# Shaping a nanobody against GrpE

The starting design is a 125-residue nanobody modelled against GrpE, a protein from Actinomycetes.

Target sequence: MADLDNLRKRYARELDRERTTERSRVAGAWLPIVDNLERAISHAGDQSDAVLDGLRGILEQALQVLEQFGYPRDAQAGVPFDPERHEVVGVVDQPDTTPGTVVEVVRPGYGDGSRQLRPAAVVVSRRGE

Starting nanobody: QVQLVESGGGVVQTGDSLMLSCTVSGHTFRTYNLGWFRQTPRKQREFVAAIENIGGKAIYGNSVKGRFTVSRDNAKNMVYLRMNSLKPEDTAVYFCAVAPPGVGLSLRPENYAYWGQGTQVTVSS

Here is the predicted structure of the unmutated complex.
């Protein structure tokens, strides 16, 4: 009786891990498409356009889908560096900032730290004098 | 081709509240992240707050967190900075700015492409 319960609990955990792994693999395959959409909207210039407004709506829907699956967009600066959320791509002197603060997000991340599809690429402050 | 105009500055007392506005002319408002910076005559521009064009997420400088709130109104092409519990050290010229498309939020002034002329806020003791 106790061995059967332990086996059932183990299978439930294994299924949950497999579901999470496949979910992140599929979601991760969409990230280059989301990045390209965001880039295209950024490069469309400074003109208002009904097509661009439609593309912004599509981007917002894609981001909401990612969030619903547990991968919210992370483009937040002004927070302490967190290796579960961030990848350092640069270090700068920023004297009015606590050392180890994210001062710039170069590329958005997706995830909440516990389930990280992709870390945000960030520039962090170091101790300046 | 982007013009930013700040308004709402003035002289207030310690503990007062004040709301700054920034009107962003033209069509880039919805495309750009928006930031607020401040400067005193002897210091570099200090980051105050920023708000993302996507999702409306906001960040704040450590010296103003909990006291200031940034918001945006996409219908009016305006961004606001509500400043509560003002202190003499908040005295500065306040600037709004927009960051280039396709980047995340930044605390660094050099990552902002267009700047307003500034509005003076003076907090008396």
């Amino acid at each position: 009786m106790a061995d059967l319960d332990n086996l059932r609990k183990r299978y439930a955990r294994e299924l949950d891990r497999e579901r999470t792994t496949e979910r992140s693999r599929v979601a991760g395959a969409w990230l280059p498409i989301v990045d390209n959409l965001e880039r295209a909207i950024s490069h469309a210039g400074d003109q208002s356009d009904a097509v661009l407004d439609g593309l912004r709506g599509i981007l917002e829907q894609a981001l909401q889908v990612l969030e619903q699956f547990g991968y919210p967009r992370d483009a937040q600066a002004g927070v302490p560096f967190d290796p579960e959320r961030h990848e350092v791509v640069g270090v700068v002197d920023q004297p009015d900032t606590t050392p180890g603060t994210v001062v710039e997000v170069v590329r958005p991340g997706y995830g909440d730290g516990s389930r990280q599809l992709r870390p945000a690429a960030v520039v962090v402050s170091r101790r300046g004098e | 081709q982007v013009q930013l105009v700040e308004s709402g500055g003035g002289v207030v007392q310690t503990g007062d509240s004040l709301m700054l506005s920034c009107t962003v002319s033209g069509h880039t408002f919805r495309t750009y992240n928006l930031g607020w910076f401040r400067q005193t005559p002897r210091k570099q521009r200090e980051f105050v707050a920023a708000i993302e064009n996507i999702g409306g997420k906001a960040i704040y400088g450590n010296s103003v967190k909990g006291r200031f709130t940034v918001s945006r109104d996409n219908a009016k092409n305006m961004v606001y900075l509500r400043m509560n519990s003002l202190k003499p050290e908040d005295t500065a010229v306040y600037f709004c700015a927009v960051a280039p498309p396709g980047v995340g939020l930044s605390l660094r002034p050099e990552n902002y492409a267009y700047w307003g002329q500034g509005t003076q806020v003076t907090v008396s003791s």

Numbering runs sequentially along each chain, without an antibody scheme. All structures and binding effects here are computed rather than measured, so they may be mistaken.

The nanobody's CDR3 loop lies along a target strand, with binder residues 104, 105 and 107 making backbone hydrogen bonds to target V103 or V105. Binder R108 forms a salt bridge with E104 on that strand. In CDR2, binder E52 pairs with target R73, and binder I54 rests against the target's helical residues E38 and L59. CDR1 meets the target loop around D46.

## The strand contact and its neighboring loops

The first step, L105N+R108L in CDR3, leaves computed binding about the same. The backbone hydrogen bond from binder position 105 moves from target V105 to A75. Leucine at 108 still touches target V103 but gives up arginine's contact with V92 and its salt bridge to E104. Binder I54 gains contact with target R73, which might offset those losses. The starting design remains the reference, the best so far, on which each step builds.

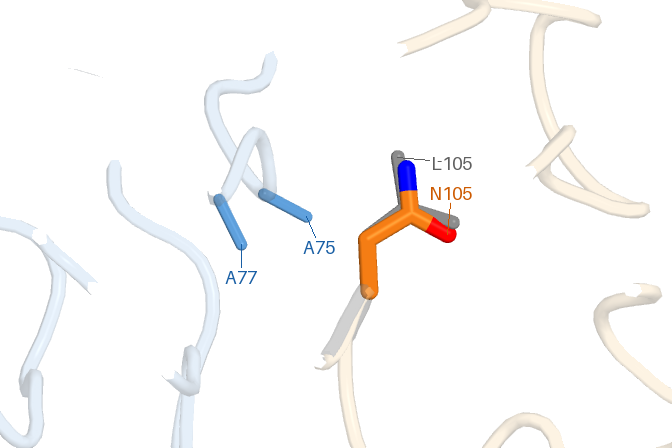
L105N beside target A75 and A77, with the old side chain in gray, the new one in orange and target residues in blue. Only one of the repeated predictions is pictured each time, with dashes for its possible hydrogen bonds; the text follows the consensus of the predictions, so the two can differ.

With T31S+N111P, the modelled interaction gets much stronger. In CDR1, serine only grazes target I41 and R56, much as threonine does. In CDR3, proline replaces asparagine's hydrogen bond to target E104 with packing against it. Elsewhere, binder I54 reaches target L63, and binder G102 switches its backbone hydrogen bond from target S42 to E38. Proline may help by stiffening the loop, but this step cannot separate the substitutions. Both enter the reference.

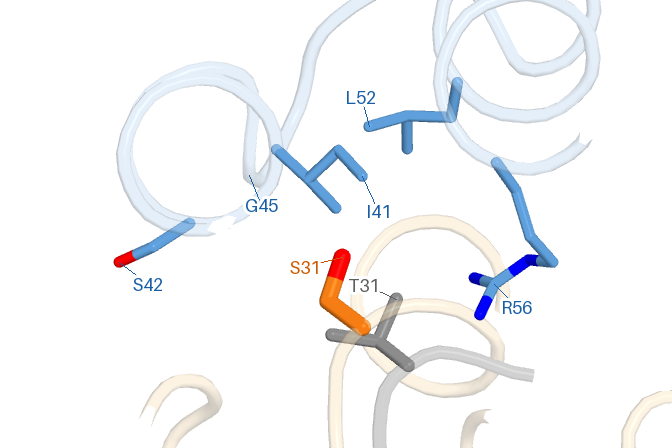
T31S among target I41, S42, G45, L52 and R56.

E52I+S106N sends computed binding sharply down. In the reference, binder E52 pairs with target R73, while binder S106 hydrogen-bonds to the backbone of target V103 and lies against E104. Isoleucine cannot make a salt bridge, and asparagine may fit poorly beside the strand. The variant cannot be placed reliably on the target, so both explanations are tentative, and it is dropped.

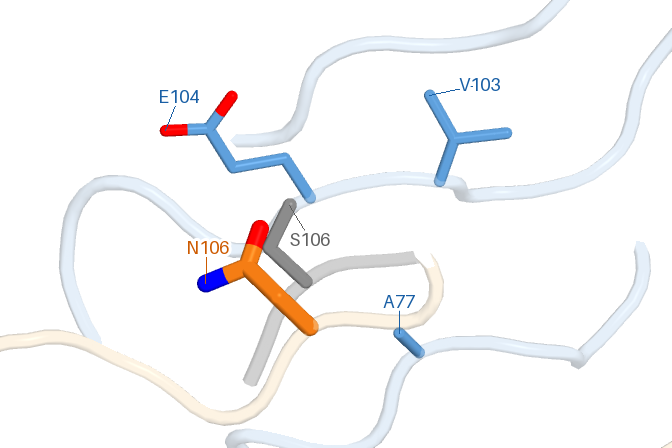
S106N with target A77, V103 and E104.

After P101T+G102S in CDR3, the modelled interaction is essentially unchanged. Position 101 trades packing against target S42 for a backbone hydrogen bond to target R73. Position 102 loses its bond to target E38 and only skims the surface. The exchanges may cancel, and neither substitution is kept.

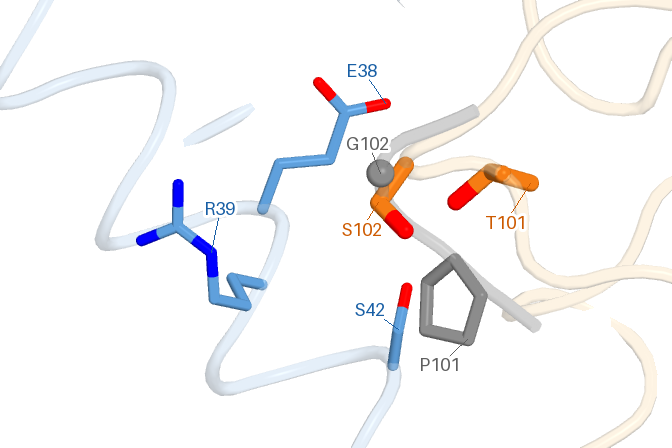
P101T and G102S near target E38, R39 and S42.

## The middle of CDR3

L105N+S106T makes the modelled interaction far weaker. The original residues help hold CDR3 in place: binder L105 bonds through its backbone to target A75 and V105, and binder S106 bonds to the backbone of target V103. No trustworthy pose emerges for the variant, which is discarded. Since L105N is tolerated in the first step, threonine's extra methyl group is a suspect, though the surrounding sequence differs.

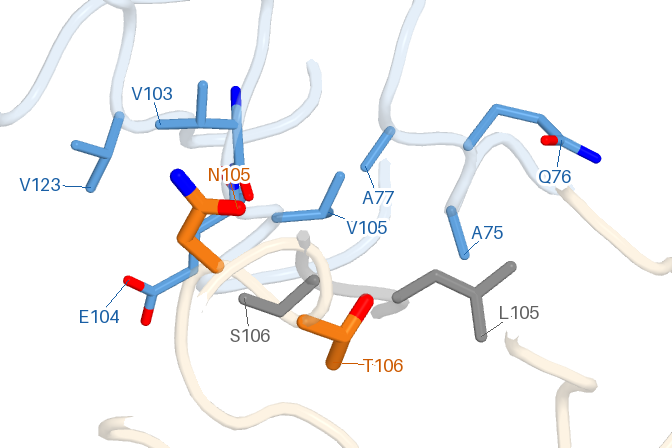
L105N+S106T laid onto the earlier design's pose, near target A75 to A77 and V103 to V105.

Computed binding goes up with L105Q alone. Glutamine keeps leucine's backbone bonds to target A75 and V105, packs against target Q76 and A77, and adds a hydrogen bond to the A77 backbone. Its long, polar side chain seems to suit a loop with backbone groups available, which leucine cannot bond to and the shorter asparagine may not reach. L105Q joins the reference.

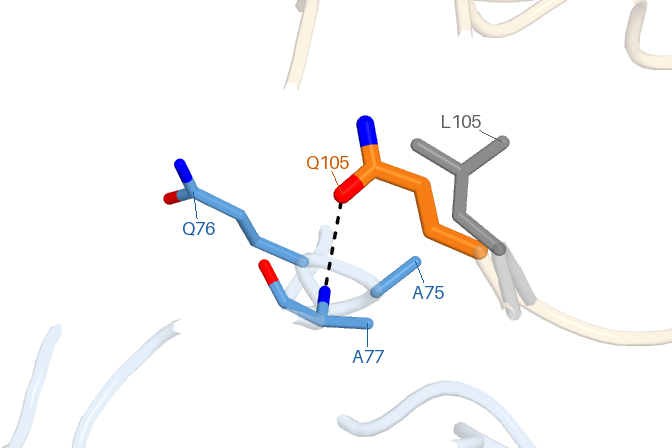
L105Q alongside target A75, Q76 and A77.

## The CDR1 edge and the first half of CDR3

T28I makes no appreciable difference to computed binding. Threonine and isoleucine alike only brush target G45 from this CDR1 position, so the more hydrophobic side chain apparently finds little to bury. The reference keeps threonine.

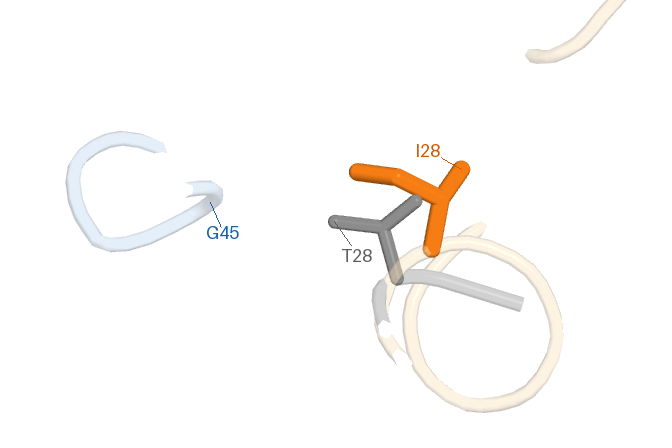
T28I next to target G45.

The modelled interaction also holds level with G104I. Isoleucine retains glycine's backbone bond to target V105 and adds packing against V105, V106 and P108. The pose shifts, giving binder R30 salt bridges to target D49 and D53. However, binder I54 leaves target L63, and binder N62 and G102 lose hydrogen bonds to the target. Gains and losses appear to balance, and the substitution is not carried forward from this step.

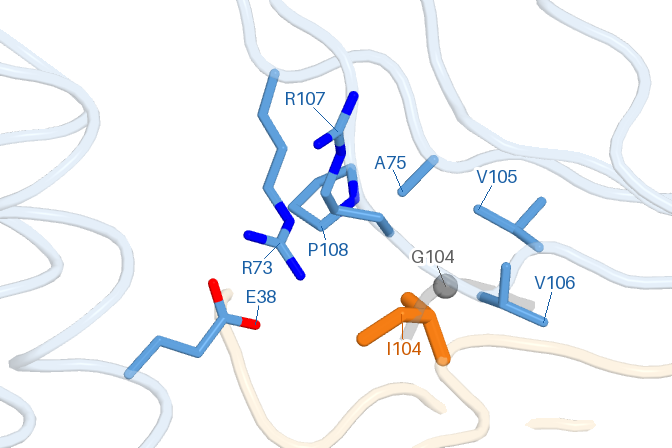
G104I surrounded by target residues including A75, V105, V106 and P108.

V103L leaves computed binding about where it is. Either side chain at this binder position makes only glancing contact with target R73, V105, V106 and P108. The extra carbon brings no firmer packing, and valine stays.

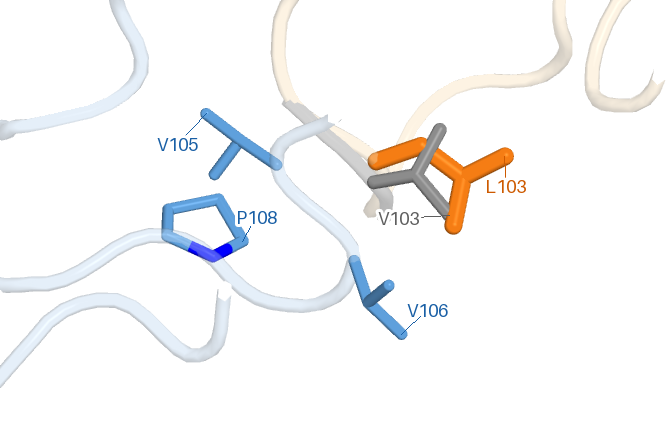
V103L facing target V105, V106 and P108.

With P101Y, the modelled interaction is again about as strong as before. Proline touches target S42, whereas the large tyrosine ring also covers E38, I41 and L59. Neighboring binder G102 loses its backbone hydrogen bond to target E38, which may offset the wider contact. The reference is unchanged.

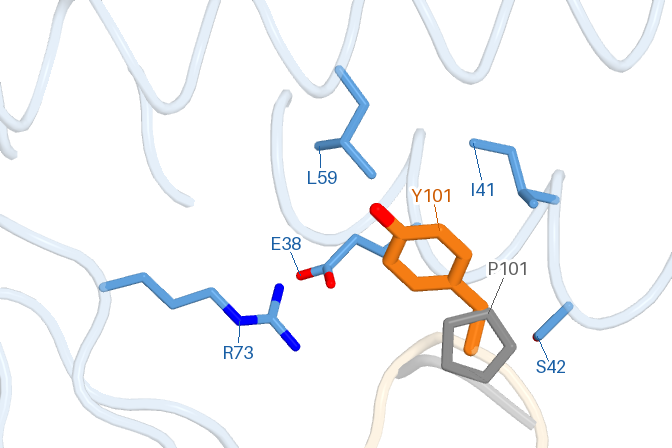
P101Y with target E38, I41, S42, L59 and R73.

## CDR2 and CDR3 across the helices and strand

G55L+G104I makes the modelled interaction stronger. Glycine 55 in CDR2 has no lasting contact, but leucine reaches target L63 and R73, plausibly using the hydrocarbon stem of the arginine. Binder I104 keeps its backbone bond and packs against target A75 and V105 through P108. As the pose shifts, binder I54 leaves target L63 and binder R30 gains a salt bridge to target D49.

G104I alone is neutral on this same reference, so adding G55L makes the difference, perhaps by covering the spot I54 vacates. Whether it would help without I104 is untested. Both substitutions enter the reference.

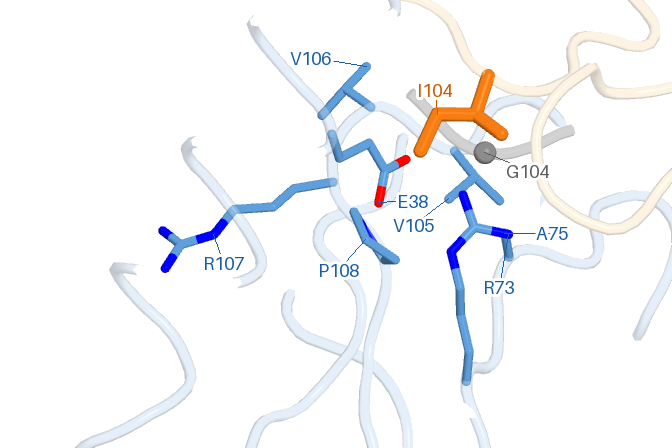
G104I with target E38, R73, A75 and V105 through P108.

Computed binding falls steeply with T28I+R108L. Position 28 loses its contact with target G45. Leucine at 108 preserves packing against target V92, Q94 and V103 but cannot form the salt bridge to E104. Binder L55, I104 and P111 also lose contact with target R73, A75 and E104, respectively. Each substitution appears earlier in a neutral step, so the cost may depend on their combination or on the shifted pose. Neither is kept.

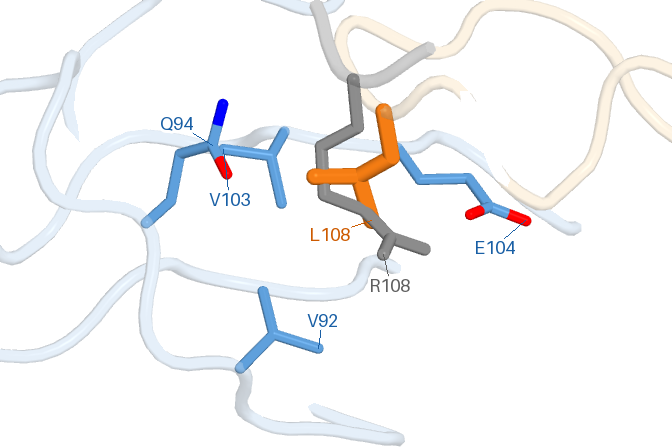
R108L beside target V92, Q94, V103 and E104.

L55H weakens the modelled interaction. Histidine touches target R73 and hydrogen-bonds to it, but lacks leucine's contact with target L63. Binder R30 also loses its salt bridge to target D49 and its backbone bond to R56. Hydrophobic packing against the helix seems worth more here than an added polar bond, and leucine stays.

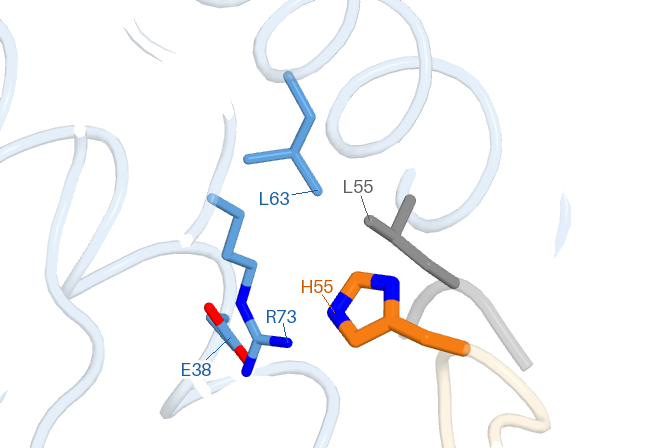
L55H among target E38, L63 and R73.

## Around target R73 and E104

With K57I+P111N, computed binding goes down. Position 57 in CDR2 remains peripheral, grazing target Q76 instead of R73. Asparagine at 111 restores the hydrogen bond to target E104 in place of proline's packing, while binder I104 loses its backbone bond to target V105 and its contact with A75. This fits the idea that proline steadies CDR3, although K57I may share responsibility. The pair is set aside.

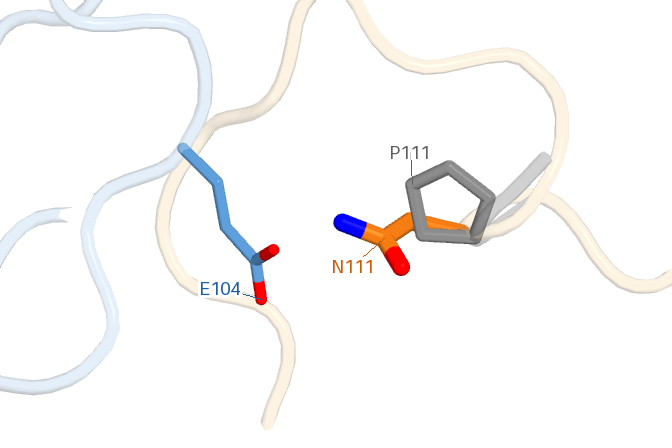
P111N next to target E104.

E52D+S106D leaves the modelled interaction much weaker. Aspartate at 52 keeps the charge but is a carbon shorter, and the salt bridge to target R73 disappears. Aspartate at 106 loses serine's hydrogen bond to target V103 and puts a negative charge beside target E104. Binder S31 and I54 lose contacts too. Short reach, repulsion or both could explain the drop, and the reference stands.

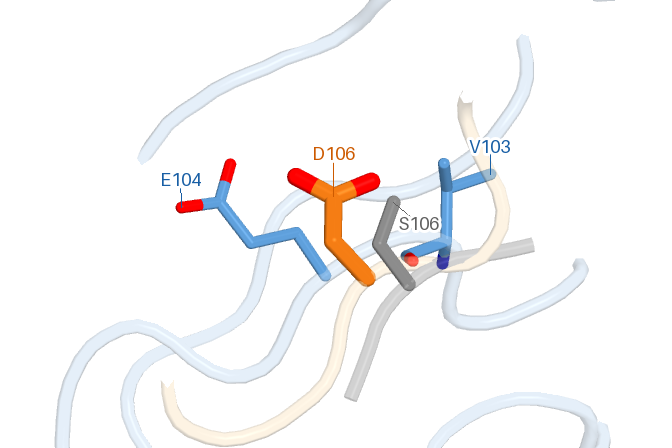
S106D beside target V103 and E104.

## The whole interface

The best design carries T31S+G55L+G104I+L105Q+N111P. Its computed binding is much stronger than the starting design's, and its interface is predicted with confidence.

Best design: QVQLVESGGGVVQTGDSLMLSCTVSGHTFRSYNLGWFRQTPRKQREFVAAIENILGKAIYGNSVKGRFTVSRDNAKNMVYLRMNSLKPEDTAVYFCAVAPPGVIQSLRPEPYAYWGQGTQVTVSS

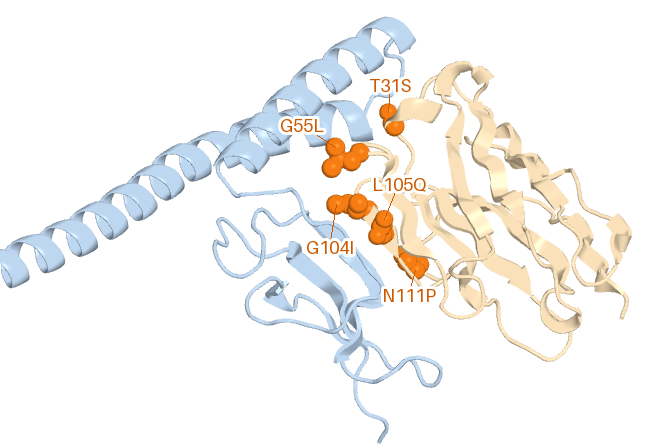
The final complex, with the target in pale blue, the binder in pale orange and side chains that differ from the start as orange spheres.

The predictions favor a CDR3 that pairs its backbone with the target strand from V103 to V105. On the binder, they favor glutamine at 105 to reach the target's A77 loop, a small serine at 106, leucine at 107 against target V103, and arginine at 108 opposite target E104. Proline at 111 and isoleucine at 104 suit this arrangement, though each brings a predicted gain only alongside another substitution.

In CDR2, the favored combination is glutamate at 52, long enough to reach target R73, with hydrophobic residues at 54 and 55 against target L59 and L63. CDR1 adds salt bridges from R30 to target D49 and D53, and a hydrogen bond from S31 to the backbone of target I41.

Extra bulk alone at binder positions 28, 101, 103 or 104 brings no predicted benefit. The predictions argue against histidine at 55 and suggest caution in removing the charge at 108. Above all, they favor leaving binder E52 and S106 alone: every paired substitution that disturbs either gives far weaker computed binding.